Client: A glutamate on my target, a DUF1059 domain-containing protein, sits where the starting antibody Fv's CDR-H1 and CDR-H2 converge. Both sequences follow, numbered sequentially along each chain.

Target: MARQYIDCREFPSDSKCSIAISADSQEELLEAAVQHAVAVHGAKDTPEFREEVRRSMHAGTPPLKVA

Starting Fv: VH: QVQLLESGGKLVKPGGSLRLSCAASGFTVSDYWLIWIRQAPGKGLEWISYITAFLGRTIYADSLMGRFTISRDNAKNSLYLQMNSLRTEDTAVYYCARIHFHDGGFLLPIFDIDHWGQGTLVTVSS VL: DIVMTQSPLSLPVTPGEPASISCRSSQSLLFSNGINYLEWYLQKPGQSPQLLIYLGSNRASGVPDRFSGSGSGTDFTLKISRVEAEDAGVYYCMQYSDFTITFGGGTKVEIK

A model of the two together, with the target as the first chain:
Amino acid sequence: MARQYIDCREFPSDSKCSIAISADSQEELLEAAVQHAVAVHGAKDTPEFREEVRRSMHAGTPPLKVA
Amino acid sequence: QVQLLESGGKLVKPGGSLRLSCAASGFTVSDYWLIWIRQAPGKGLEWISYITAFLGRTIYADSLMGRFTISRDNAKNSLYLQMNSLRTEDTAVYYCARIHFHDGGFLLPIFDIDHWGQGTLVTVSS
Amino acid sequence: DIVMTQSPLSLPVTPGEPASISCRSSQSLLFSNGINYLEWYLQKPGQSPQLLIYLGSNRASGVPDRFSGSGSGTDFTLKISRVEAEDAGVYYCMQYSDFTITFGGGTKVEIK
Repeated sequence: MARQYIDCREFPSDSKCSIAISADSQEELLEAAVQHAVAVHGAKDTPEFREEVRRSMHAGTPPLKVA
Repeated sequence: QVQLLESGGKLVKPGGSLRLSCAASGFTVSDYWLIWIRQAPGKGLEWISYITAFLGRTIYADSLMGRFTISRDNAKNSLYLQMNSLRTEDTAVYYCARIHFHDGGFLLPIFDIDHWGQGTLVTVSS
Repeated sequence: DIVMTQSPLSLPVTPGEPASISCRSSQSLLFSNGINYLEWYLQKPGQSPQLLIYLGSNRASGVPDRFSGSGSGTDFTLKISRVEAEDAGVYYCMQYSDFTITFGGGTKVEIK
């Protein structure tokens, strides 16, 4: 079970969201990321969106510095 | 004032290699997605690759996979395109450009290409 | 791969008359979020491309209101209500619905 994350900093916005979400479970990460996106970014919870959340997951932990 | 300036285009022989540079000013390259697009003489526009903000994830057009590499140097505020195994059909003007994001598009980004460089000509010929 | 097909390839227009450019995609560009991932760009002679229309119908900053975009799914239209000399150039539609980018083949608008 590899830890994964999603990072708002990869997707710049006027809100300048700097949140990153990490979990050991893809299912936990998916649900947390979708809820964040709906509440904060105005996303719609659709099957296409959920698939894009899965594609945006990266192994490891969010970096402290820009790559 | 947002500006992008490509350089490094020149005549190269088939099978050769060439690195293009794109110097950015008026913005920080790591804050945006950046993109390479080319245009063969008398032809249309063709996407090559882009690099994402912050994490620097790279995505390539399928037809060019394995021959071209996009990269970013944050200290020099610059974007690069390394081109290997060049062919005559790679002859084109190469543009670097900046992607502008509209809010509401998290993970399904709503974007457009808002600033283009002037282009640099690469000619691949014997 | 999504194929983008523009018509006509060449469009000679008398100044002051309307112009209409068609763009068709091999797959729907409309996502469940209600967004069409389709844009229009103009490349004037000797210049880099510039954005005209984003998300199918929204004019970019500084674009005159004689330009309008319409359509959804697989069929999109760019209209110029009254063509001016400065509108000459090649018009491209662009899709990015699958995070890959495809341009149409272009429509050359020539002022007669």

Consultant: That is Glu10. Every structure and binding effect here is computed, not measured. Residues marked VH or VL are the antibody's; all others are the target's.

Client: The first trial changes VH leucine 55 to proline, VH phenylalanine 101 to leucine and VL aspartate 98 to leucine. How does it compare with the start, our incumbent?

Consultant: Predicted binding is about the same. In CDR-H2, VH Pro55 keeps Pro63 but trades Glu10 for Tyr5 and Asp7. In CDR-H3, VH Leu101 adds Phe11 to its Pro12 contact, while VL Leu98 in CDR-L3 only grazes the target. Two hydrogen bonds to Ala67 disappear, so gains and losses may cancel. Nothing carries forward.

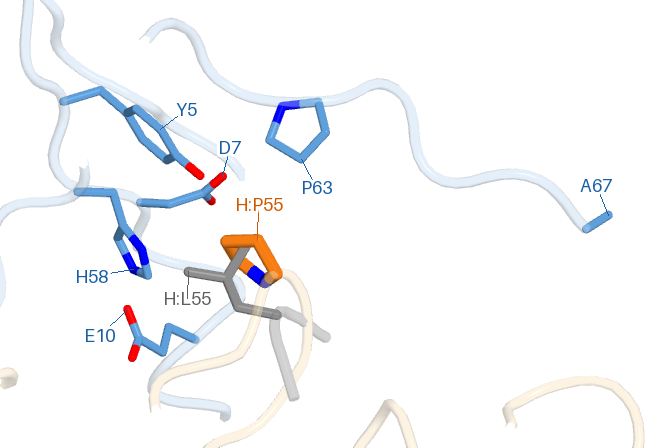
VH leucine 55 to proline near Tyr5, Asp7, Glu10 and Pro63, with the old side chain gray, the new orange and target residues blue. Dashes in these pictures mark polar contacts in a single prediction; only those that persist from model to model count as bonds in the text.

Client: Does binding survive VH leucine 107 to isoleucine with VL phenylalanine 99 to tryptophan?

Consultant: Yes, it is predicted to improve, making this the incumbent. VH Ile107 keeps Phe11, Phe49 and Val53, exchanging Ile6 for Glu52 and Ser56. VL Phe99 merely rested against Glu52; tryptophan, with its ring NH, hydrogen-bonds to it and reaches Phe11. Either mutation could be responsible.

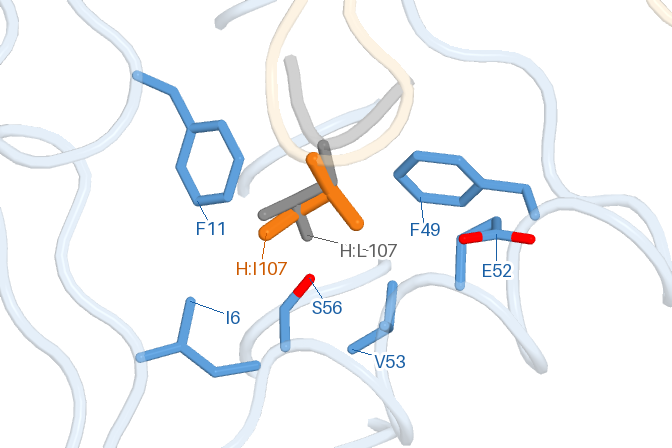
VH leucine 107 to isoleucine among Phe11, Phe49, Glu52, Val53 and Ser56.

Client: Does VH arginine 57 to methionine, with VH leucine 108 to threonine, reduce binding?

Consultant: Yes, sharply in the prediction, and no reliable pose emerges. VH Arg57 had a salt bridge to Glu10 and hydrogen bonds to His58 and the Ser56 backbone, while VH Leu108 lay against Phe49 and Glu52. Methionine cannot supply those polar bonds and threonine offers less nonpolar surface, so both are suspects.

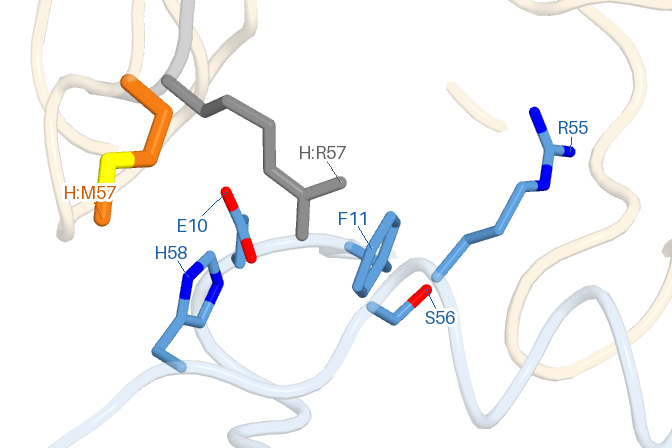
VH arginine 57 to methionine near Glu10, Ser56 and His58.

Client: Is VH arginine 57 to lysine predicted to bind more strongly?

Consultant: No, it appears weaker. Lysine retains contact with His58 but loses the salt bridge and both hydrogen bonds. Positive charge alone apparently cannot replace arginine's arrangement of donors.

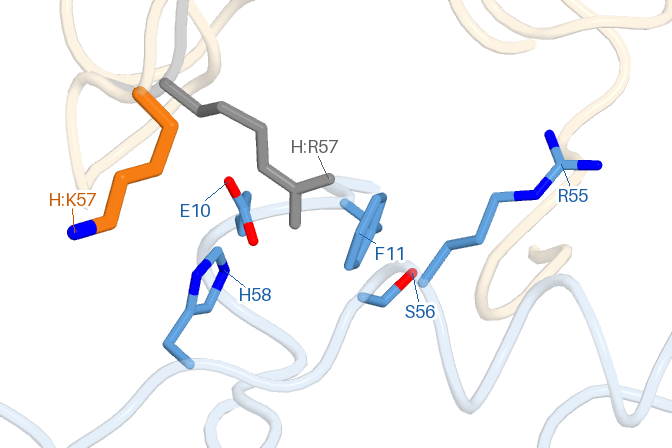
VH arginine 57 to lysine near Glu10, Ser56 and His58.

Client: Describe the variant with VH leucine 55 to tyrosine, VH glycine 104 to threonine and VL asparagine 33 to tyrosine.

Consultant: It is predicted to bind far more weakly. VH Tyr55 gives up His58 but hydrogen-bonds to Asp7, VL Tyr33 bonds to the Lys44 backbone, and VH Thr104, like the glycine, just brushes His41. Meanwhile VH Ile107 loses Phe11 and VH Leu108 loses Glu52. Added bulk may unsettle the central packing.

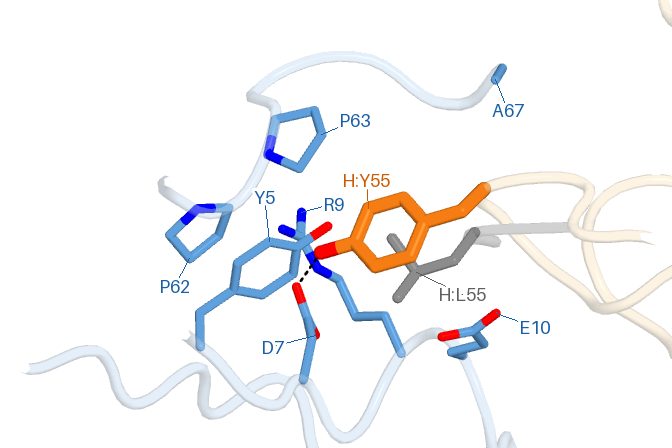
VH leucine 55 to tyrosine near Tyr5, Asp7, Glu10 and Pro63.

Client: Does binding stay intact with VH phenylalanine 101 to leucine alone?

Consultant: Yes, and the prediction improves, so this becomes the incumbent. The phenylalanine touched Phe11, Pro12 and Ser13; leucine keeps the first two. The contacts don't explain the gain, though a smaller hydrophobic side chain may fit this target loop more easily.

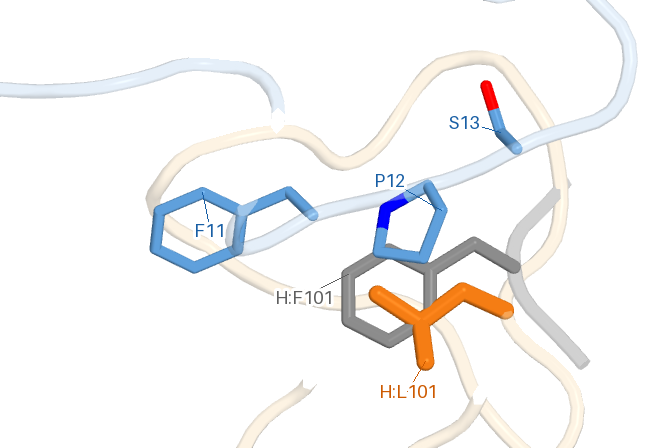
VH phenylalanine 101 to leucine beside Phe11, Pro12 and Ser13.

Client: Do VH leucine 34 to isoleucine, VH leucine 55 to lysine and VH proline 109 to methionine reduce binding?

Consultant: Yes, the predicted drop is large, with no trustworthy pose. VH Leu55 sat among Tyr5, Glu10, His58 and Pro63, where a charged tip might fit poorly. The other two positions had no stable target contact but could support the antibody's loops.

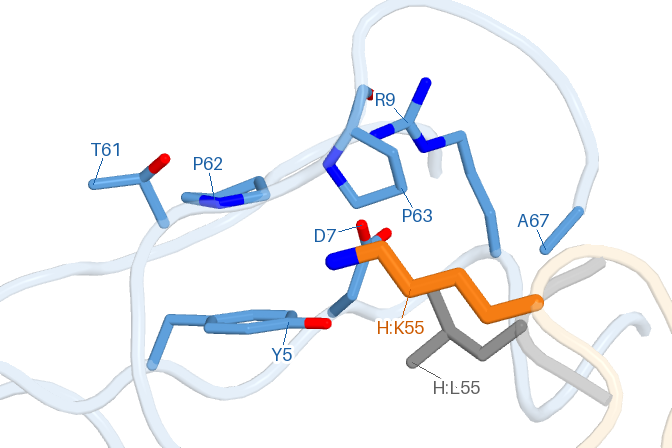
VH leucine 55 to lysine, overlaid on the earlier design's pose, near Tyr5, Asp7 and Pro63.

Client: Is binding predicted to be stronger with VH threonine 52 to arginine, VH aspartate 103 to tyrosine and VH leucine 108 to histidine?

Consultant: No, it appears much weaker. VH Arg52 replaces a hydrogen bond to Glu10 with a salt bridge. But VH Tyr103 forfeits the aspartate's hydrogen bonds to Ser13, Asp14 and Ser15, and VH His108 loses Phe49 and scarcely reaches Glu52. Those losses plausibly outweigh the bridge.

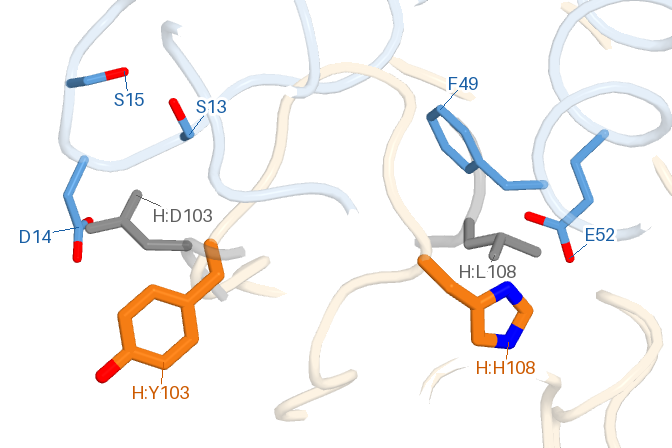
VH aspartate 103 to tyrosine and VH leucine 108 to histidine, with Ser13, Asp14, Ser15, Phe49 and Glu52.

Client: How does VH aspartate 103 to asparagine compare with the incumbent?

Consultant: It is expected to bind more weakly. It removes a like charge beside Asp14, yet only skims Ser13, and the hydrogen bonds vanish. The loop's serine hydroxyls and backbone NH groups probably favor a carboxylate, with two accepting oxygens, despite the repulsion.

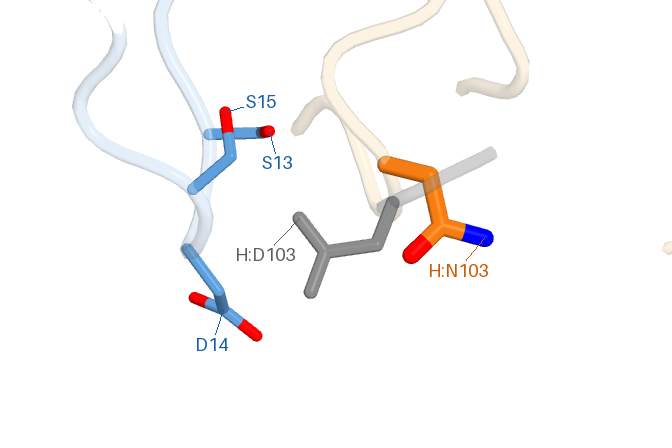
VH aspartate 103 to asparagine beside Ser13, Asp14 and Ser15.

Client: Does binding survive VH proline 109 to leucine intact?

Consultant: No, it weakens in the prediction. Neither residue makes lasting target contact, but VH Phe106 picks up new neighbors and VH Asp103 loses its bonds to Ser13 and Asp14. Proline's constrained backbone may hold CDR-H3 in shape.

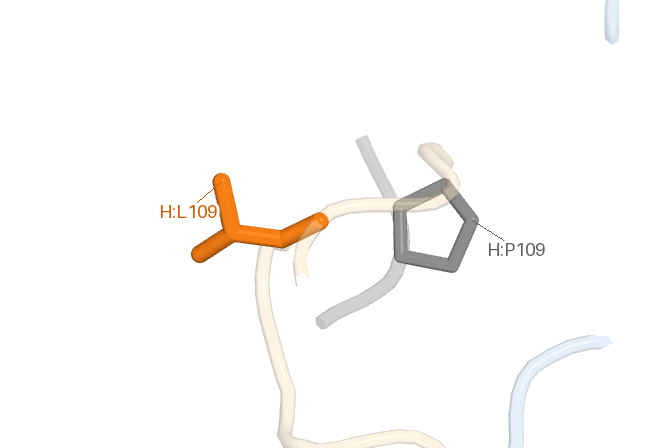
VH proline 109 to leucine, with no target residue near enough to draw.

Client: Do VH threonine 52 to histidine, VH arginine 57 to serine and VH leucine 101 to phenylalanine reduce binding?

Consultant: Yes, a reduction is predicted. VH His52 preserves the Glu10 hydrogen bond, and VH Ser57 bonds to Glu10 while abandoning the salt bridge, Ser56 and His58. VH Phe101 loses Phe11. Reversing a favorable mutation there could account for the decline, so the other two remain unjudged.

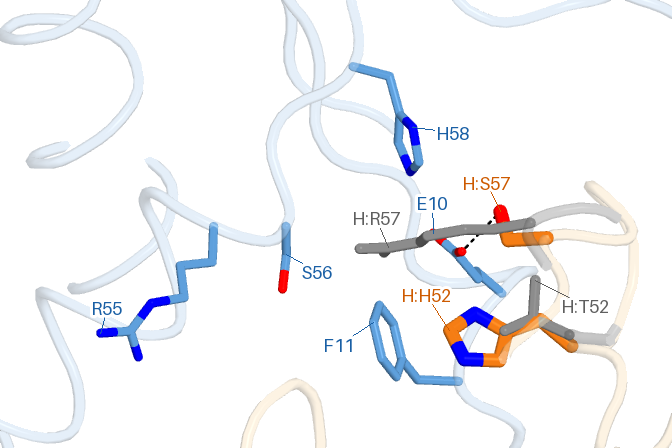
VH arginine 57 to serine and VH threonine 52 to histidine near Glu10, Ser56 and His58.

Client: Is binding predicted to strengthen with VH phenylalanine 54 to arginine, VH arginine 57 to lysine and VL phenylalanine 31 to leucine?

Consultant: No, it appears far weaker, and the pose is too uncertain to read. VH Phe54 lay against Arg9, Lys65 and Val66, where another positive charge may be repelled. The lysine was already unfavorable alone, and VL Phe31 only grazed Glu48.

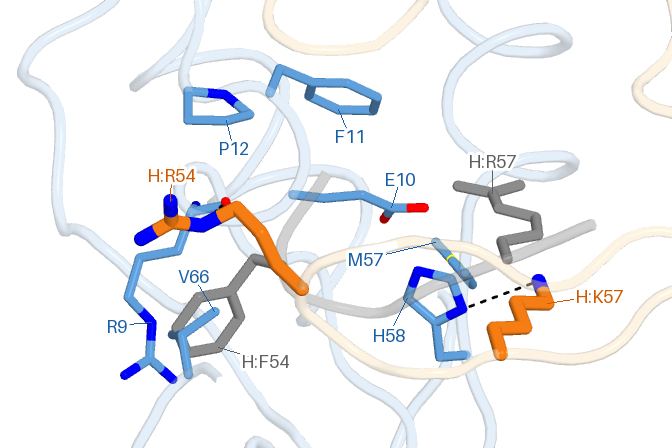
VH phenylalanine 54 to arginine and VH arginine 57 to lysine near Arg9, Glu10, His58 and Val66.

Client: Describe the variant with VH arginine 57 to serine, VH leucine 108 to isoleucine and VL aspartate 98 to leucine.

Consultant: It is predicted to bind more tightly and becomes the incumbent. VH Ser57 again replaces arginine's network with a hydrogen bond to Glu10, so the salt bridge looks dispensable here. VH Ile108 keeps Phe49 and Glu52, VL Leu98 drops a faint Arg55 contact, and VL Phe31 settles against Glu48. These contacts don't single out a cause.

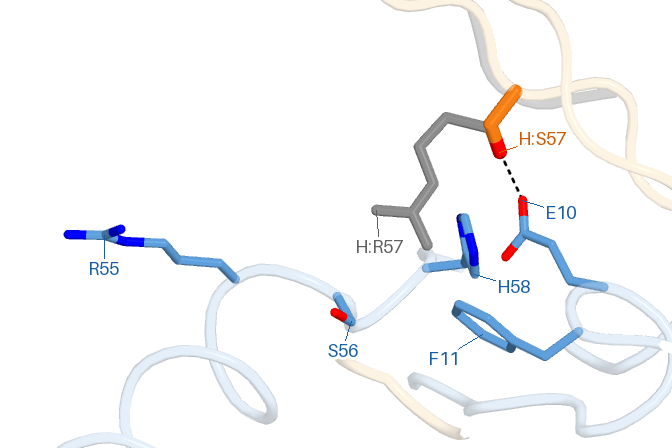
VH arginine 57 to serine near Glu10, Ser56 and His58.

Client: Does binding withstand VH leucine 101 to phenylalanine, VH isoleucine 107 to leucine and VL tryptophan 99 to phenylalanine?

Consultant: No, predicted binding falls steeply. VH Phe101 and VL Phe99 both lose Phe11, and the latter cannot hydrogen-bond to Glu52. VH Leu107 gains Phe11 but loses Ile6, Glu52 and Ser56. These three reversions suggest that the earlier gains still matter as a group.

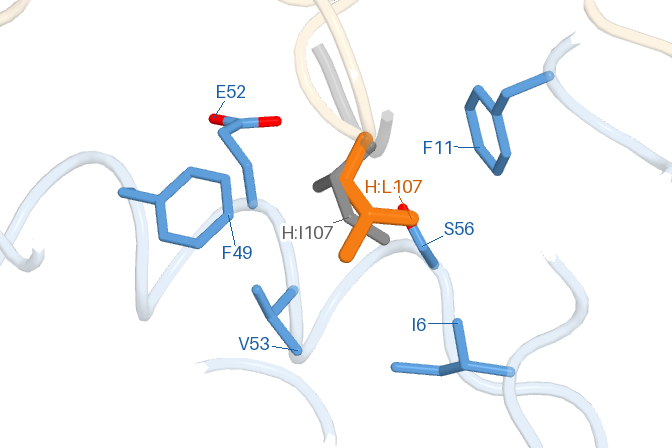
VH isoleucine 107 to leucine among Ile6, Phe11, Phe49, Glu52, Val53 and Ser56.

Client: Do VH serine 57 to arginine, VH isoleucine 108 to leucine and VL tryptophan 99 to phenylalanine reduce binding?

Consultant: Yes, greatly in the model. VH Arg57 regains the Glu10 salt bridge and VH Leu108 keeps the same partners, but VL Phe99 loses Phe11 and the Glu52 hydrogen bond. Both VH residues served in earlier incumbents, which points toward the lost tryptophan without isolating it.

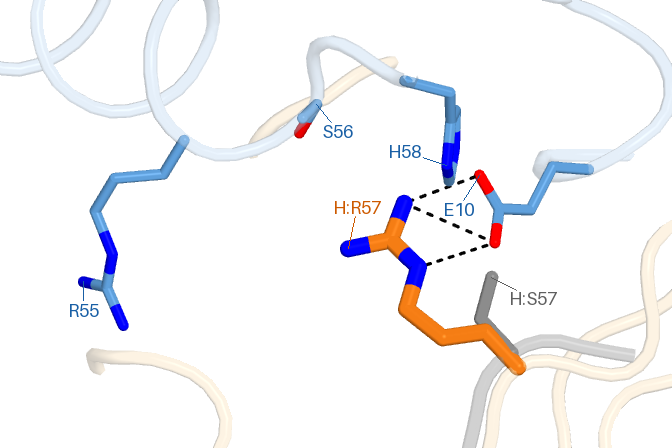
VH serine 57 to arginine near Glu10, Ser56 and His58.

Client: Is stronger binding predicted for VH serine 30 to aspartate, VH leucine 101 to glutamine and VH glycine 105 to glutamine?

Consultant: No, it appears weaker. VH Gln101 keeps Pro12 but loses Phe11, perhaps being too polar for that ring. VH position 30 shifts a glancing contact from Val66 to Lys65, and VH position 105 from Phe11 to His41. Two bonds to Ala67 also go.

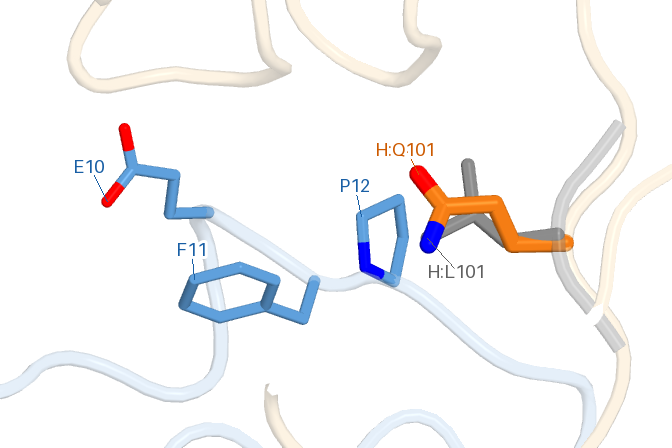
VH leucine 101 to glutamine beside Phe11 and Pro12.

Client: How does the variant with VH phenylalanine 54 to isoleucine, VH serine 57 to glutamate and VL serine 32 to aspartate compare?

Consultant: It is predicted to bind much more weakly. VH Ile54 loses Lys65, Val66 and Ala67, and the framework's bonds to Ala67 break. VH Glu57 bonds to His58 instead of Glu10, while VL Asp32 loses a Thr46 hydrogen bond and sits near Glu48. Repulsion from both target glutamates may contribute.

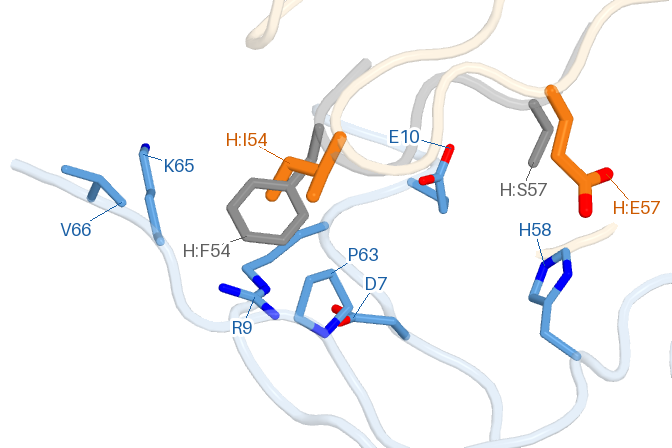
VH phenylalanine 54 to isoleucine and VH serine 57 to glutamate near Arg9, Glu10, His58, Lys65 and Val66.

Client: Which design is best overall?

Consultant: The incumbent carrying VH Ser57, Leu101, Ile107 and Ile108 with VL Leu98 and Trp99. It has a confident pose and is predicted to bind far better than the start.

Final Fv: VH: QVQLLESGGKLVKPGGSLRLSCAASGFTVSDYWLIWIRQAPGKGLEWISYITAFLGSTIYADSLMGRFTISRDNAKNSLYLQMNSLRTEDTAVYYCARIHLHDGGFIIPIFDIDHWGQGTLVTVSS VL: DIVMTQSPLSLPVTPGEPASISCRSSQSLLFSNGINYLEWYLQKPGQSPQLLIYLGSNRASGVPDRFSGSGSGTDFTLKISRVEAEDAGVYYCMQYSLWTITFGGGTKVEIK

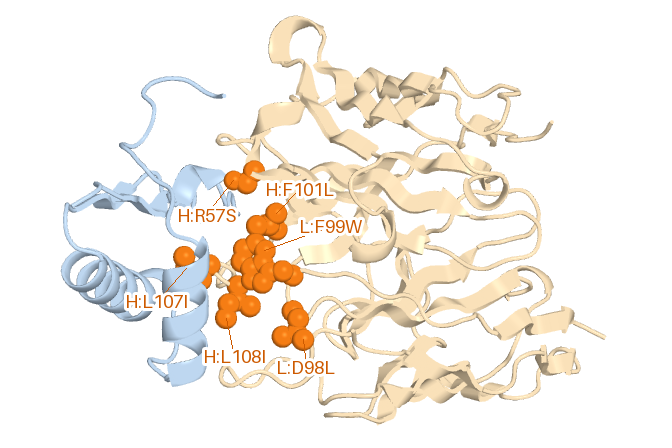
The whole final complex, target pale blue and binder pale orange, with side chains that differ from the start as orange spheres.

Client: What does this target want from a binder?

Consultant: The predictions favor hydrophobic packing around Phe11 and Phe49: leucine at VH 101, isoleucines at VH 107 and 108, and tryptophan at VL 99, which also bonds to Glu52. VH Trp33 and VH Phe106 contact Phe11 too, though neither is varied.

Around that core, they favor hydrogen-bond donors for Glu10, such as VH Thr52 and VH Ser57, and aspartate at VH 103 for the Ser13 to Ser15 loop. VH Phe54 and VH Leu55 cover the target's tail, with VH Arg72 and VH Asn74 holding Ala67.

They disfavor lysine at VH 57, asparagine at VH 103 and leucine in place of VH Pro109. Less certainly, since these come in combinations, avoid polar replacements at VH 101 and 108, positive charges at VH 54 and 55, and acids beside Glu10 or Glu48.